User: The target is an antitoxin, with this sequence: MDAITYTQARKNFTQTMNNVCENHSPIIITRQNASPVVMMSLEDYNGVEETLYLLRSPKNAEHITKALQDLKDKKYTERKLIEK

The starting minibinder is: HSEELLEEFEEELEEIEELLRKLEKKIKKSKNPKSSSALSKFVRNLKIALSLISHIIELHSNHGGGGEDDEEVKELLELIKLIKKAVQEILKNQ

In silico complex, binder last:
């Protein structure tokens, strides 16, 4: 995971956010005398949570593949409801 | 204790990265674009998860490994082993 300083992030904040989102690559922001933070896109954060949830099933790859397909279908169904 | 866990983590990570490279190659060769898209996002999210887990484990090793730190590293290592098993099973079905 790549890291940049607070100064670098502040100087190029919009570009940093755009890069994180477009590249799907979280970045560490280091700060002097403070805890580092992670910047990642909301899409990737939600995707990672869903992916790790799927892996906690004690089932084989066939169930994981089916679960991925079910999640894709649920997302499509929700879009149809919203559009109405 | 901590050194053994860190070595095991690095070994598992190397194996998972190789399995993901193989899975990515199979995804590129797939005839079904919709299935390939779902698997591609899954692989991408796994890579992000591995990067986060690796960073957390690196932080715990820098703290010198207390008892609670060892339990968190063990839990993360079990999660990594679940990831490896899942990728292996997906590869068998592709």
């Amino acid at each position: 995971m790549d890291a940049i300083t607070y100064t670098q992030a502040r100087k190029n904040f919009t570009q940093t956010m755009n890069n994180v989102c477009e590249n799907h690559s979280p970045i560490i922001i280091t700060r002097q005398n403070a805890s580092p933070v992670v910047m990642m896109s909301l899409e990737d954060y939600n995707g990672v949570e869903e992916t790790l949830y799927l892996l906690r099933s004690p089932k084989n790859a066939e169930h994981i593949t089916k679960a991925l397909q079910d999640l894709k279908d649920k997302k499509y169904t929700e879009r149809k409801l919203i559009e109405k | 204790h901590s050194e053994e866990l860190l070595e095991e983590f690095e070994e598992e990570l190397e194996e998972i990265e190789e399995l993901l490279r193989k899975l990515e190659k199979k995804i590129k060769k797939s005839k079904n674009p919709k299935s390939s898209s779902a698997l591609s996002k899954f692989v991408r999210n796994l890579k992000i998860a591995l990067s986060l887990i690796s960073h957390i484990i690196e932080l715990h090793s820098n703290h010198g490994g207390g008892g609670e730190d060892d339990e968190e590293v063990k839990e993360l290592l079990e999660l990594i082993k679940l990831i490896k098993k899942a990728v292996q099973e997906i590869l068998k079905n592709q």

Every structure and binding effect here is computed rather than measured. What do the binder mutations Asn45Leu, His55Tyr and Ile90Trp do together?

Model: Predicted affinity falls sharply. In the starting binder, Asn45 on helix 2 hydrogen-bonds to target Thr51 and the Gly47 backbone, which leucine's side chain cannot do. His55 lies against target Met1 and Ile28, and Ile90 against target Ala61. The variant has no reliable pose, so the lost hydrogen bonds are only one possible cause.

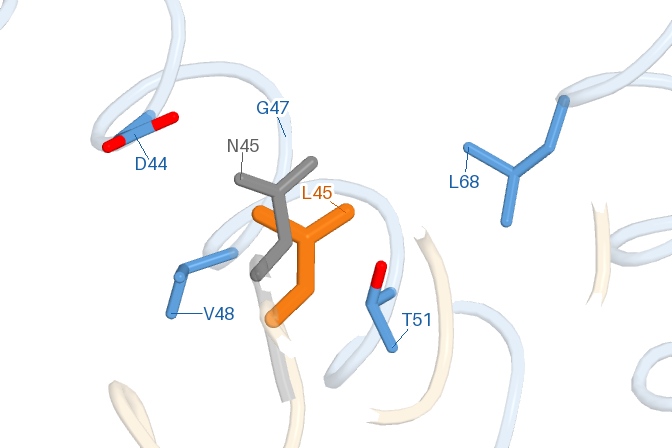
Asn45Leu, with the old side chain gray, the new one orange, and target residues including Gly47 and Thr51 blue. Only one of the repeated predictions is pictured each time, with dashes for its possible hydrogen bonds; the text counts only contacts that most of the models share.

User: What about Phe42Tyr, Arg44Glu and Leu82Glu?

Model: Computed binding goes far down. Binder Phe42 sits among target Thr51, Leu55, Ile64 and Leu68, a largely nonpolar patch that may not suit a hydroxyl. The glutamates replace Arg44, which hydrogen-bonds to target His24, and Leu82, which grazes target Leu55. The new complex is too uncertain to show what matters most.

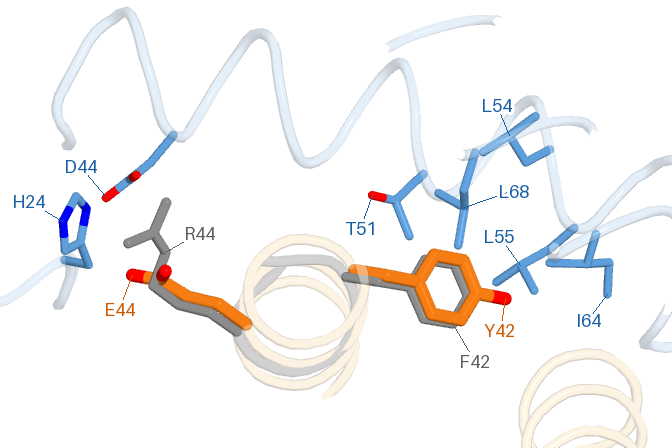
Phe42Tyr and Arg44Glu, overlaid on the earlier pose, with target His24, Thr51 and Leu55.

User: And Ser37Ala, Leu46Ala and Leu79Phe?

Model: They bring a large predicted loss. Binder Ser37 only brushes target Lys72, but Leu46 rests on target Thr51 and Leu79 on target Leu52. Shrinking one leucine and enlarging the other may spoil the fit, though no dependable pose confirms it.

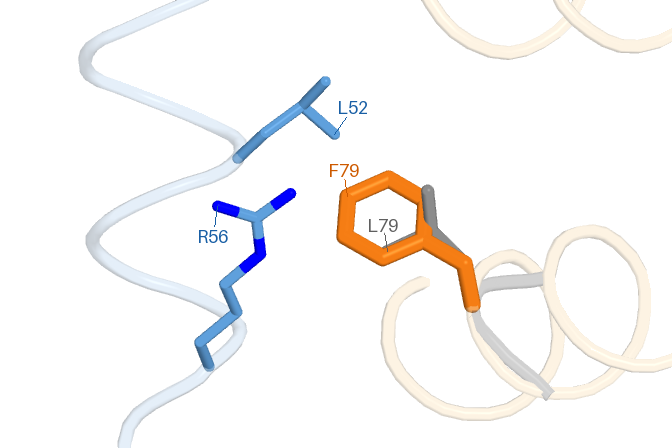
Leu79Phe, overlaid on the earlier pose, with target Leu52 and Arg56.

User: How does Ala86Trp fare alone?

Model: Predicted affinity decreases. This alanine on binder helix 3 touches target Leu55. Tryptophan may be too bulky there, but its placement is uncertain.

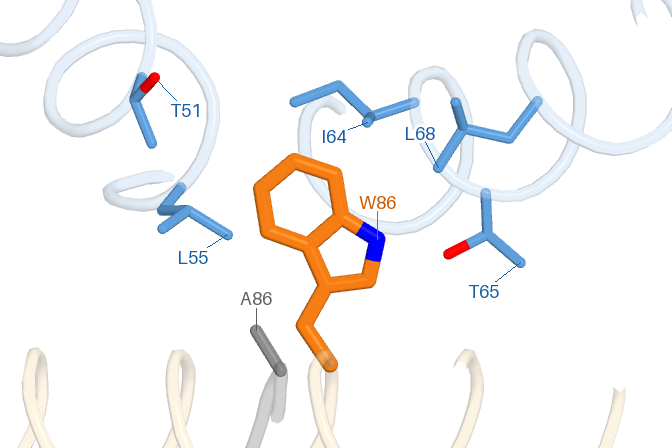
Ala86Trp with target Leu55, Ile64 and Leu68.

User: And Ile83Tyr?

Model: It is predicted to be severely damaging. Binder Ile83 also meets target Leu55. The variant cannot be placed reliably, but a long ring with a polar tip is plausibly a poor substitute for a compact, branched side chain.

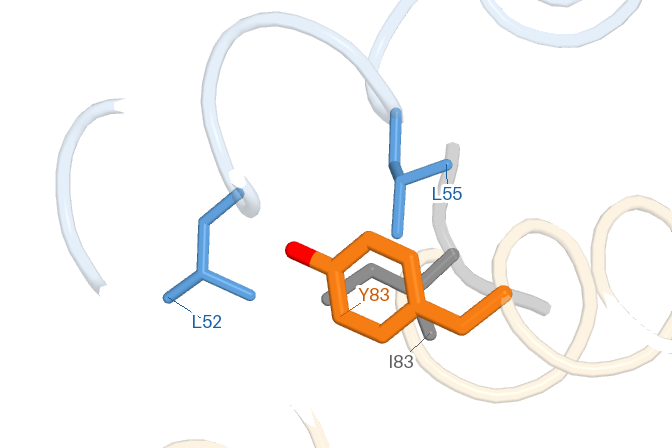
Ile83Tyr with target Leu52 and Leu55.

User: What happens with Phe42Tyr, Ala49Glu and Glu89Asn?

Model: Predicted affinity falls steeply. Besides altering the ring at 42, this puts a charge where binder Ala49 meets nonpolar target Leu52, and shortens Glu89, which touches target Ala61. Burying that charge could be costly, although there is no trustworthy pose to check.

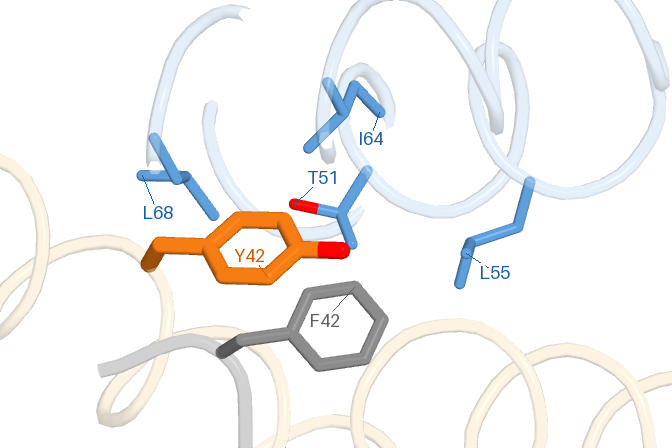
Phe42Tyr with target Thr51, Leu55, Ile64 and Leu68.

User: What does Ala38Val do?

Model: Computed binding goes up. Binder Ala38 hardly reaches target Lys72, whereas valine sits against both Lys72 and Leu68, suggesting that its extra methyl groups fill unused space. Elsewhere, binder Ile48 gains contact with target His24, and Ile90 with target Ile64. This variant replaces the start as the running best.

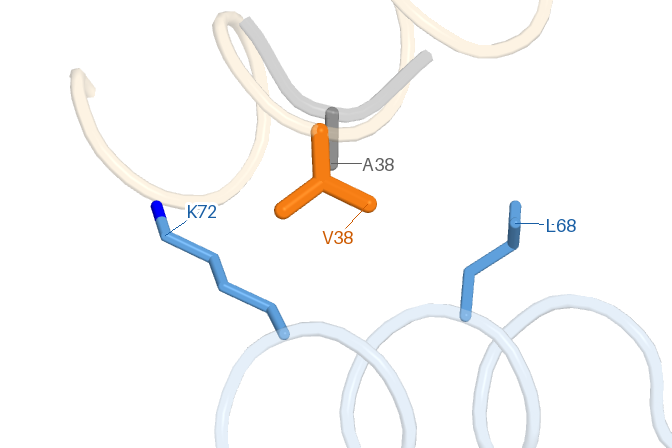
Ala38Val with target Leu68 and Lys72.

User: On that design, what about Phe42Asp, Leu52Arg and Ala86Gln?

Model: The predicted loss is large. Charges replace binder Phe42, against target Thr51, Ile64 and Leu68, and binder Leu52, against target Met1. Glutamine adds polar bulk near target Leu55. No clear pose emerges, but lost hydrophobic packing is a likely cause.

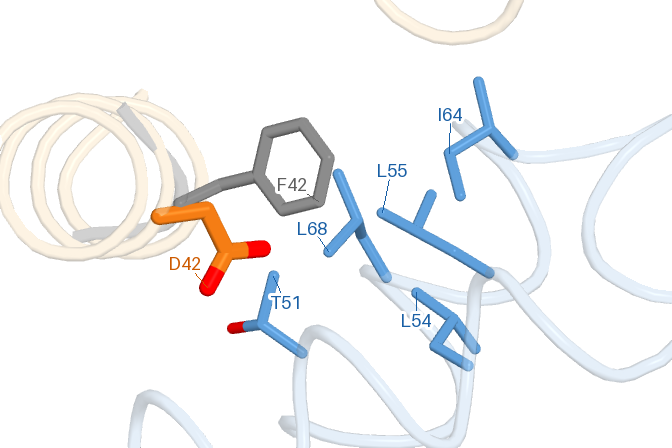
Phe42Asp, overlaid on the earlier pose, with target Thr51, Ile64 and Leu68.

User: And His55Phe?

Model: It is predicted to be tolerated, with binding about unchanged. Histidine touches target Ile28, and phenylalanine also reaches Pro36 and Val38, while binder Ile48 loses target His24. The wider contact brings no clear benefit, so the running best keeps histidine.

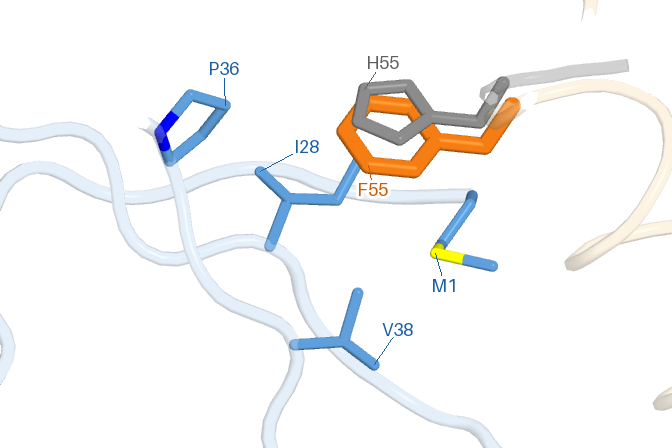
His55Phe with target Ile28, Pro36 and Val38.

User: What comes of Ile83Val?

Model: Predicted affinity decreases greatly. Valine rests on target Leu55, which isoleucine only skims in the running best, but the binder shifts. Its Val38 leaves target Leu68, and its Asn45 loses both packing and a hydrogen bond with target Thr51. Together with the tyrosine result, this suggests that isoleucine's shape helps seat the binder.

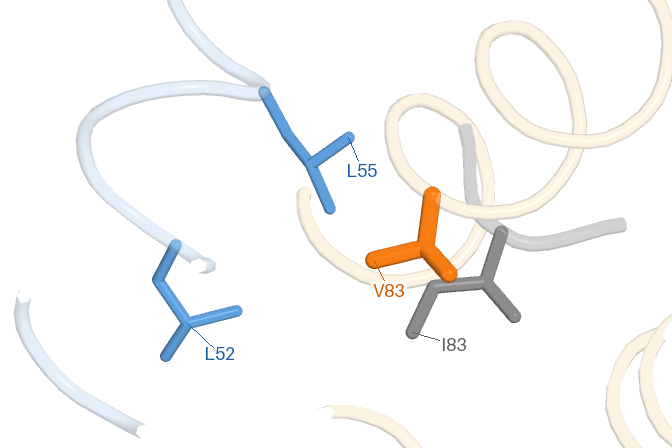
Ile83Val with target Leu52 and Leu55.

User: How about Arg44His, Ile48Asn and Leu82Ile?

Model: Computed binding goes down sharply. Binder Arg44 hydrogen-bonds to target His24 and forms a salt bridge with Glu43, which a shorter, mostly neutral histidine is unlikely to keep. Asparagine makes position 48 polar where isoleucine covers target His24, Pro26, Asp44 and Val48. Binder Leu82 has little contact to lose. Without a credible pose, the blame stays uncertain.

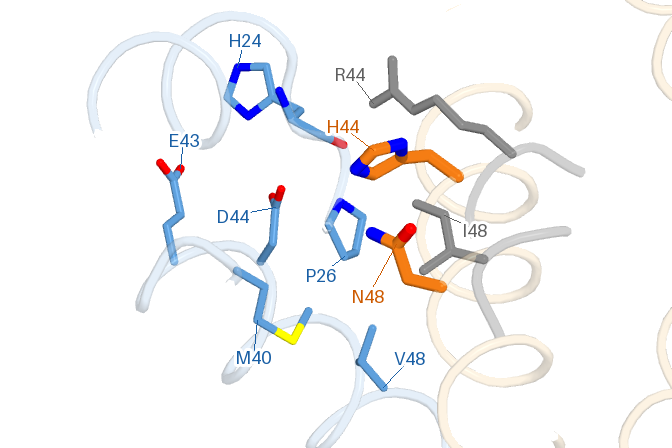
Ile48Asn and Arg44His with target His24, Pro26, Glu43 and Val48.

User: What do Ser35Tyr, His55Leu and Leu82Asn do?

Model: Predicted affinity rises, and all three join the running best. Binder Ser35 has no steady partner, but tyrosine lies against target Leu68 and Lys72. Binder Leu55 keeps target Ile28 and adds Met1, while Asn82 brushes target Leu55 and Arg56. Target Leu71 now meets binder Asn32, Lys34 and Val38, although binder Phe42 loses target Ile64 and Leu68, and Asn45 its hydrogen bond to target Thr51. The new aromatic packing may drive the gain, but this trial does not isolate it.

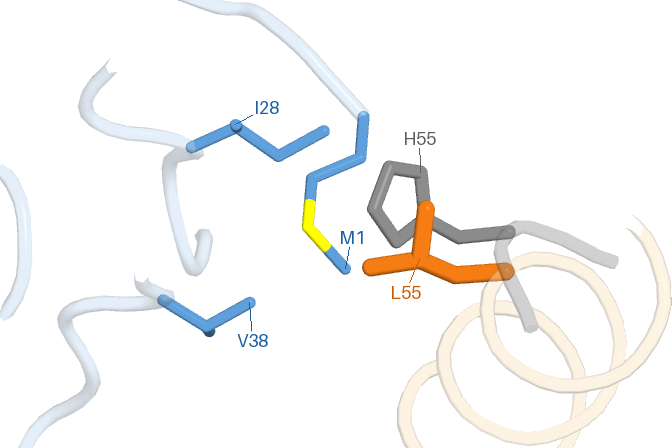
His55Leu with target Met1, Ile28 and Val38.

User: From there, what about Tyr35Asp, Lys41Phe and Ile48Arg?

Model: The set is predicted to be highly damaging. Aspartate removes the ring lying on target Leu68 and Lys72, and arginine puts a charge where isoleucine meets target Pro26, Asp44 and Val48. Binder Lys41 has no stable target contact. Lost nonpolar packing is plausible, but the pose is unresolved.

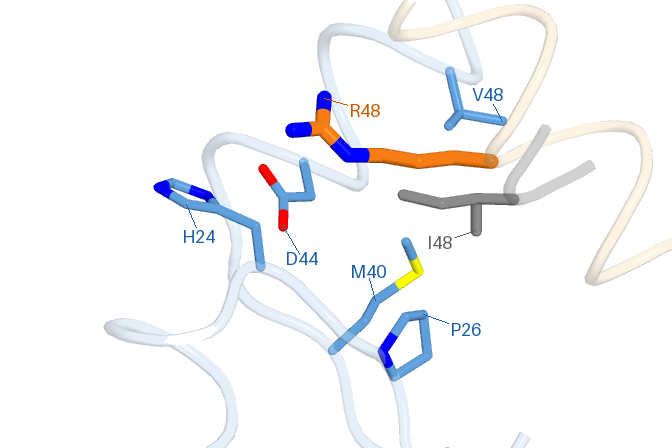
Ile48Arg with target Pro26, Asp44 and Val48.

User: And Phe42Tyr, Leu52Ser and Ile83Phe?

Model: Predicted affinity falls a long way. In the running best, Phe42 contacts target Thr51 and Leu55, Leu52 contacts target Met1 and Met40, and Ile83 contacts target Leu55. With all these hydrophobic sites altered and no convincing pose, the effects cannot be separated.

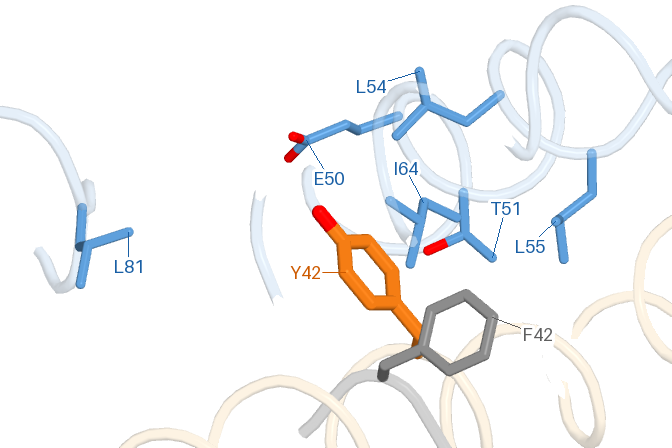
Phe42Tyr with target Thr51, Leu55 and Ile64.

User: How do Tyr35His, Phe42Met and Glu89Ala fare?

Model: Computed binding goes down. Histidine keeps the contacts with target Leu68 and Lys72, and binder position 89 stays marginal. Methionine, however, loses target Leu55 and only grazes Thr51. Binder Ile83, Ile90 and Gln94 also lose contacts, and the thinner packing may outweigh the hydrogen bonds that Asn45 regains.

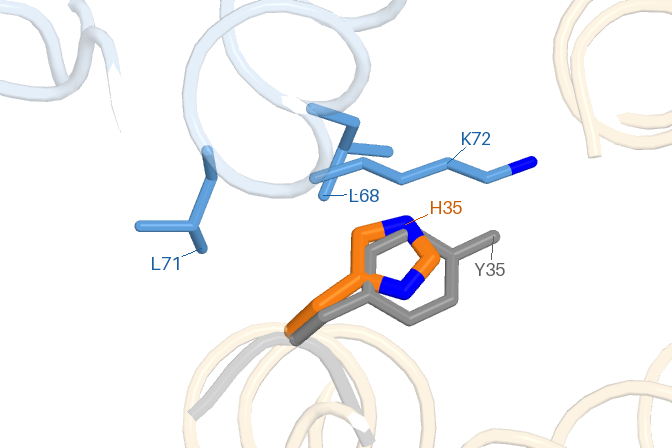
Tyr35His with target Leu68, Leu71 and Lys72.

User: What about Lys41Tyr, Ile48Tyr and Glu89Arg?

Model: There is a large predicted loss, which the contacts do not explain. Binder Tyr48 keeps isoleucine's partners and adds target His24, Ser25 and Met40. Arg89 forms a salt bridge with target Glu62, and Tyr41 skims target Gly47 and Glu50. Binder Leu52 trades target Met1 for Pro26. A busier interface need not be a better one.

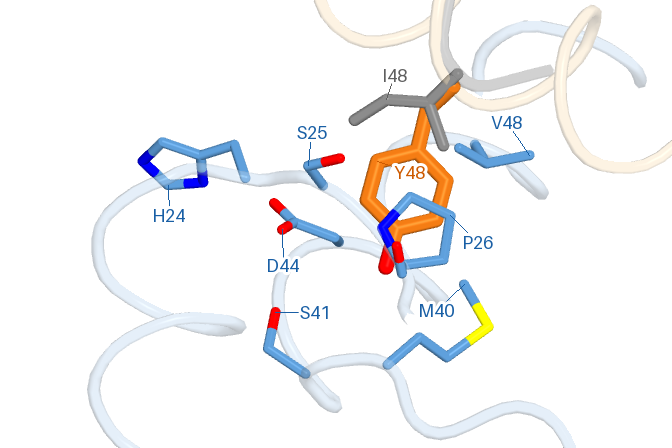
Ile48Tyr with target His24, Pro26, Met40 and Val48.

User: And Lys22Glu, Lys34Val and Ala49Gly?

Model: Together they are predicted to be advantageous, and they enter the running best. Binder position 22, on helix 1, has no steady target contact either way. Val34 keeps target Leu71 but drops Tyr76, and Gly49 only brushes target Val48 and Leu52, where alanine rests on Leu52. Binder Phe42 regains target Ile64, Leu79 regains target Leu52, and Asn45 again hydrogen-bonds to target Thr51, while some helix 3 contacts disappear. Removing alanine's methyl may let the helices resettle, but no single mutation can be credited.

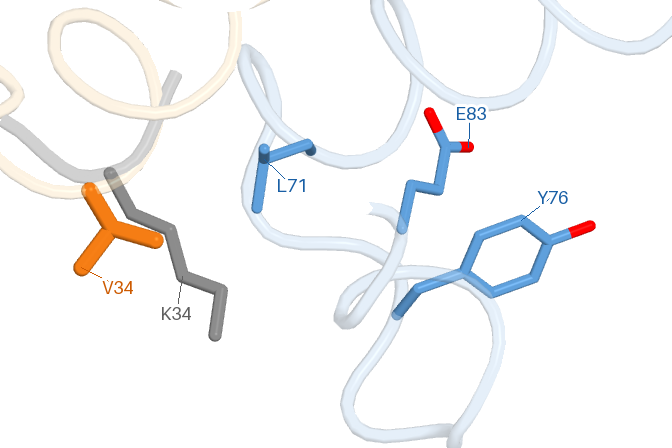
Lys34Val with target Leu71 and Tyr76.

User: What happens with Ile48Trp, Leu52Trp and Glu89Asp?

Model: Predicted affinity decreases. Binder Trp48 gains target Met1 and Met40 but loses Asp44, while Trp52 leaves target Met1 and reaches Tyr45, Val48 and Glu49. Asp89 keeps target Thr65. Binder Arg44 loses its hydrogen bond to target His24, perhaps because the large rings disturb the neighboring fit.

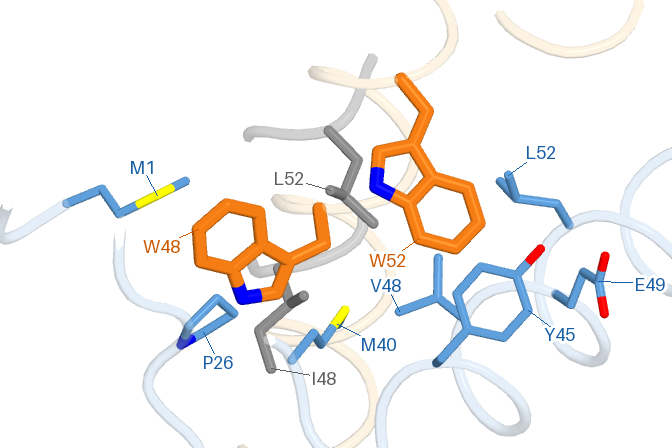
Ile48Trp and Leu52Trp with target Met1, Pro26, Met40 and Tyr45.

User: And Asn32Ser, Leu52Ala and Gln94Ser?

Model: Computed binding goes down steeply. Binder Ser32 lacks asparagine's hydrogen bond to the target Lys72 backbone, and Ala52 no longer reaches target Met1 or Met40. Position 94 stays peripheral, but binder Asn93 loses its hydrogen bond to target Gln69. Both the lost packing and the lost bonds may contribute.

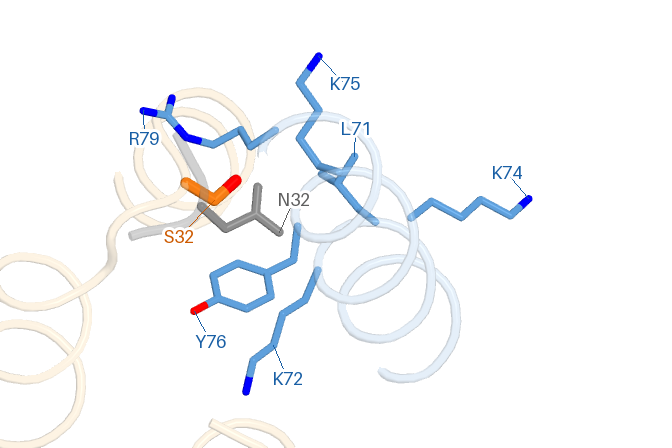
Asn32Ser with target Lys72 and Tyr76.

User: Which design is best overall?

Model: The one carrying Lys22Glu, Lys34Val, Ser35Tyr, Ala38Val, Ala49Gly, His55Leu and Leu82Asn. Its predicted affinity is far above the start's, and its interface is modelled with confidence.

Its sequence is: HSEELLEEFEEELEEIEELLRELEKKIKKSKNPVYSSVLSKFVRNLKIGLSLISLIIELHSNHGGGGEDDEEVKELLELIKNIKKAVQEILKNQ

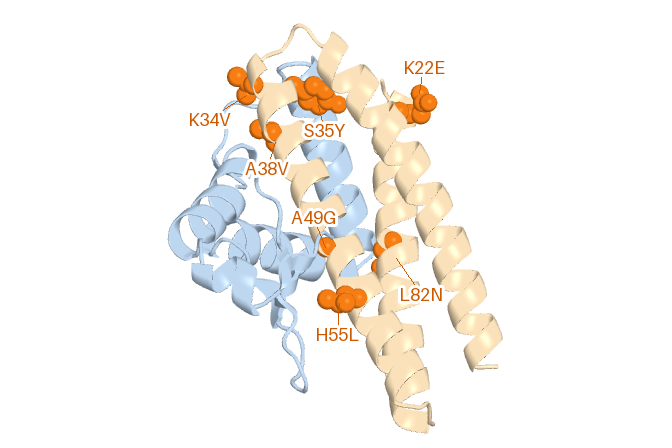
The whole final complex, with the target pale blue, the binder pale orange, and side chains that differ from the start as orange spheres.

User: What does this target want from a binder?

Model: The predictions favor a closely fitted, mostly hydrophobic face on helices 2 and 3. Binder Val34, Tyr35 and Val38 cover the region of target Leu68, Leu71 and Lys72, with Val38 the only gain shown by a single mutation. Binder Phe42 spans target Thr51, Leu55, Ile64 and Leu68. Medium aliphatic side chains at binder 48 and 52 suit target Pro26, Val48, Met1 and Met40, while binder 55 accepts some variety. On helix 3, Leu79 and Ile83 meet target Leu55, and Ile90 meets target Thr65 and Leu68.

Polar side chains appear useful where they have partners: Arg44 with target His24, Asn45 with target Thr51, Asn93 with target Gln69, and Asn32 and Asn82 with the target backbone.

The predictions argue most directly against tyrosine or valine at binder 83 and tryptophan at 86. Less certainly, since those mutations come in groups, they disfavor replacing binder Phe42 or Asn45, putting polar, charged or large aromatic side chains at 48 and 52, and trimming Leu52 to alanine.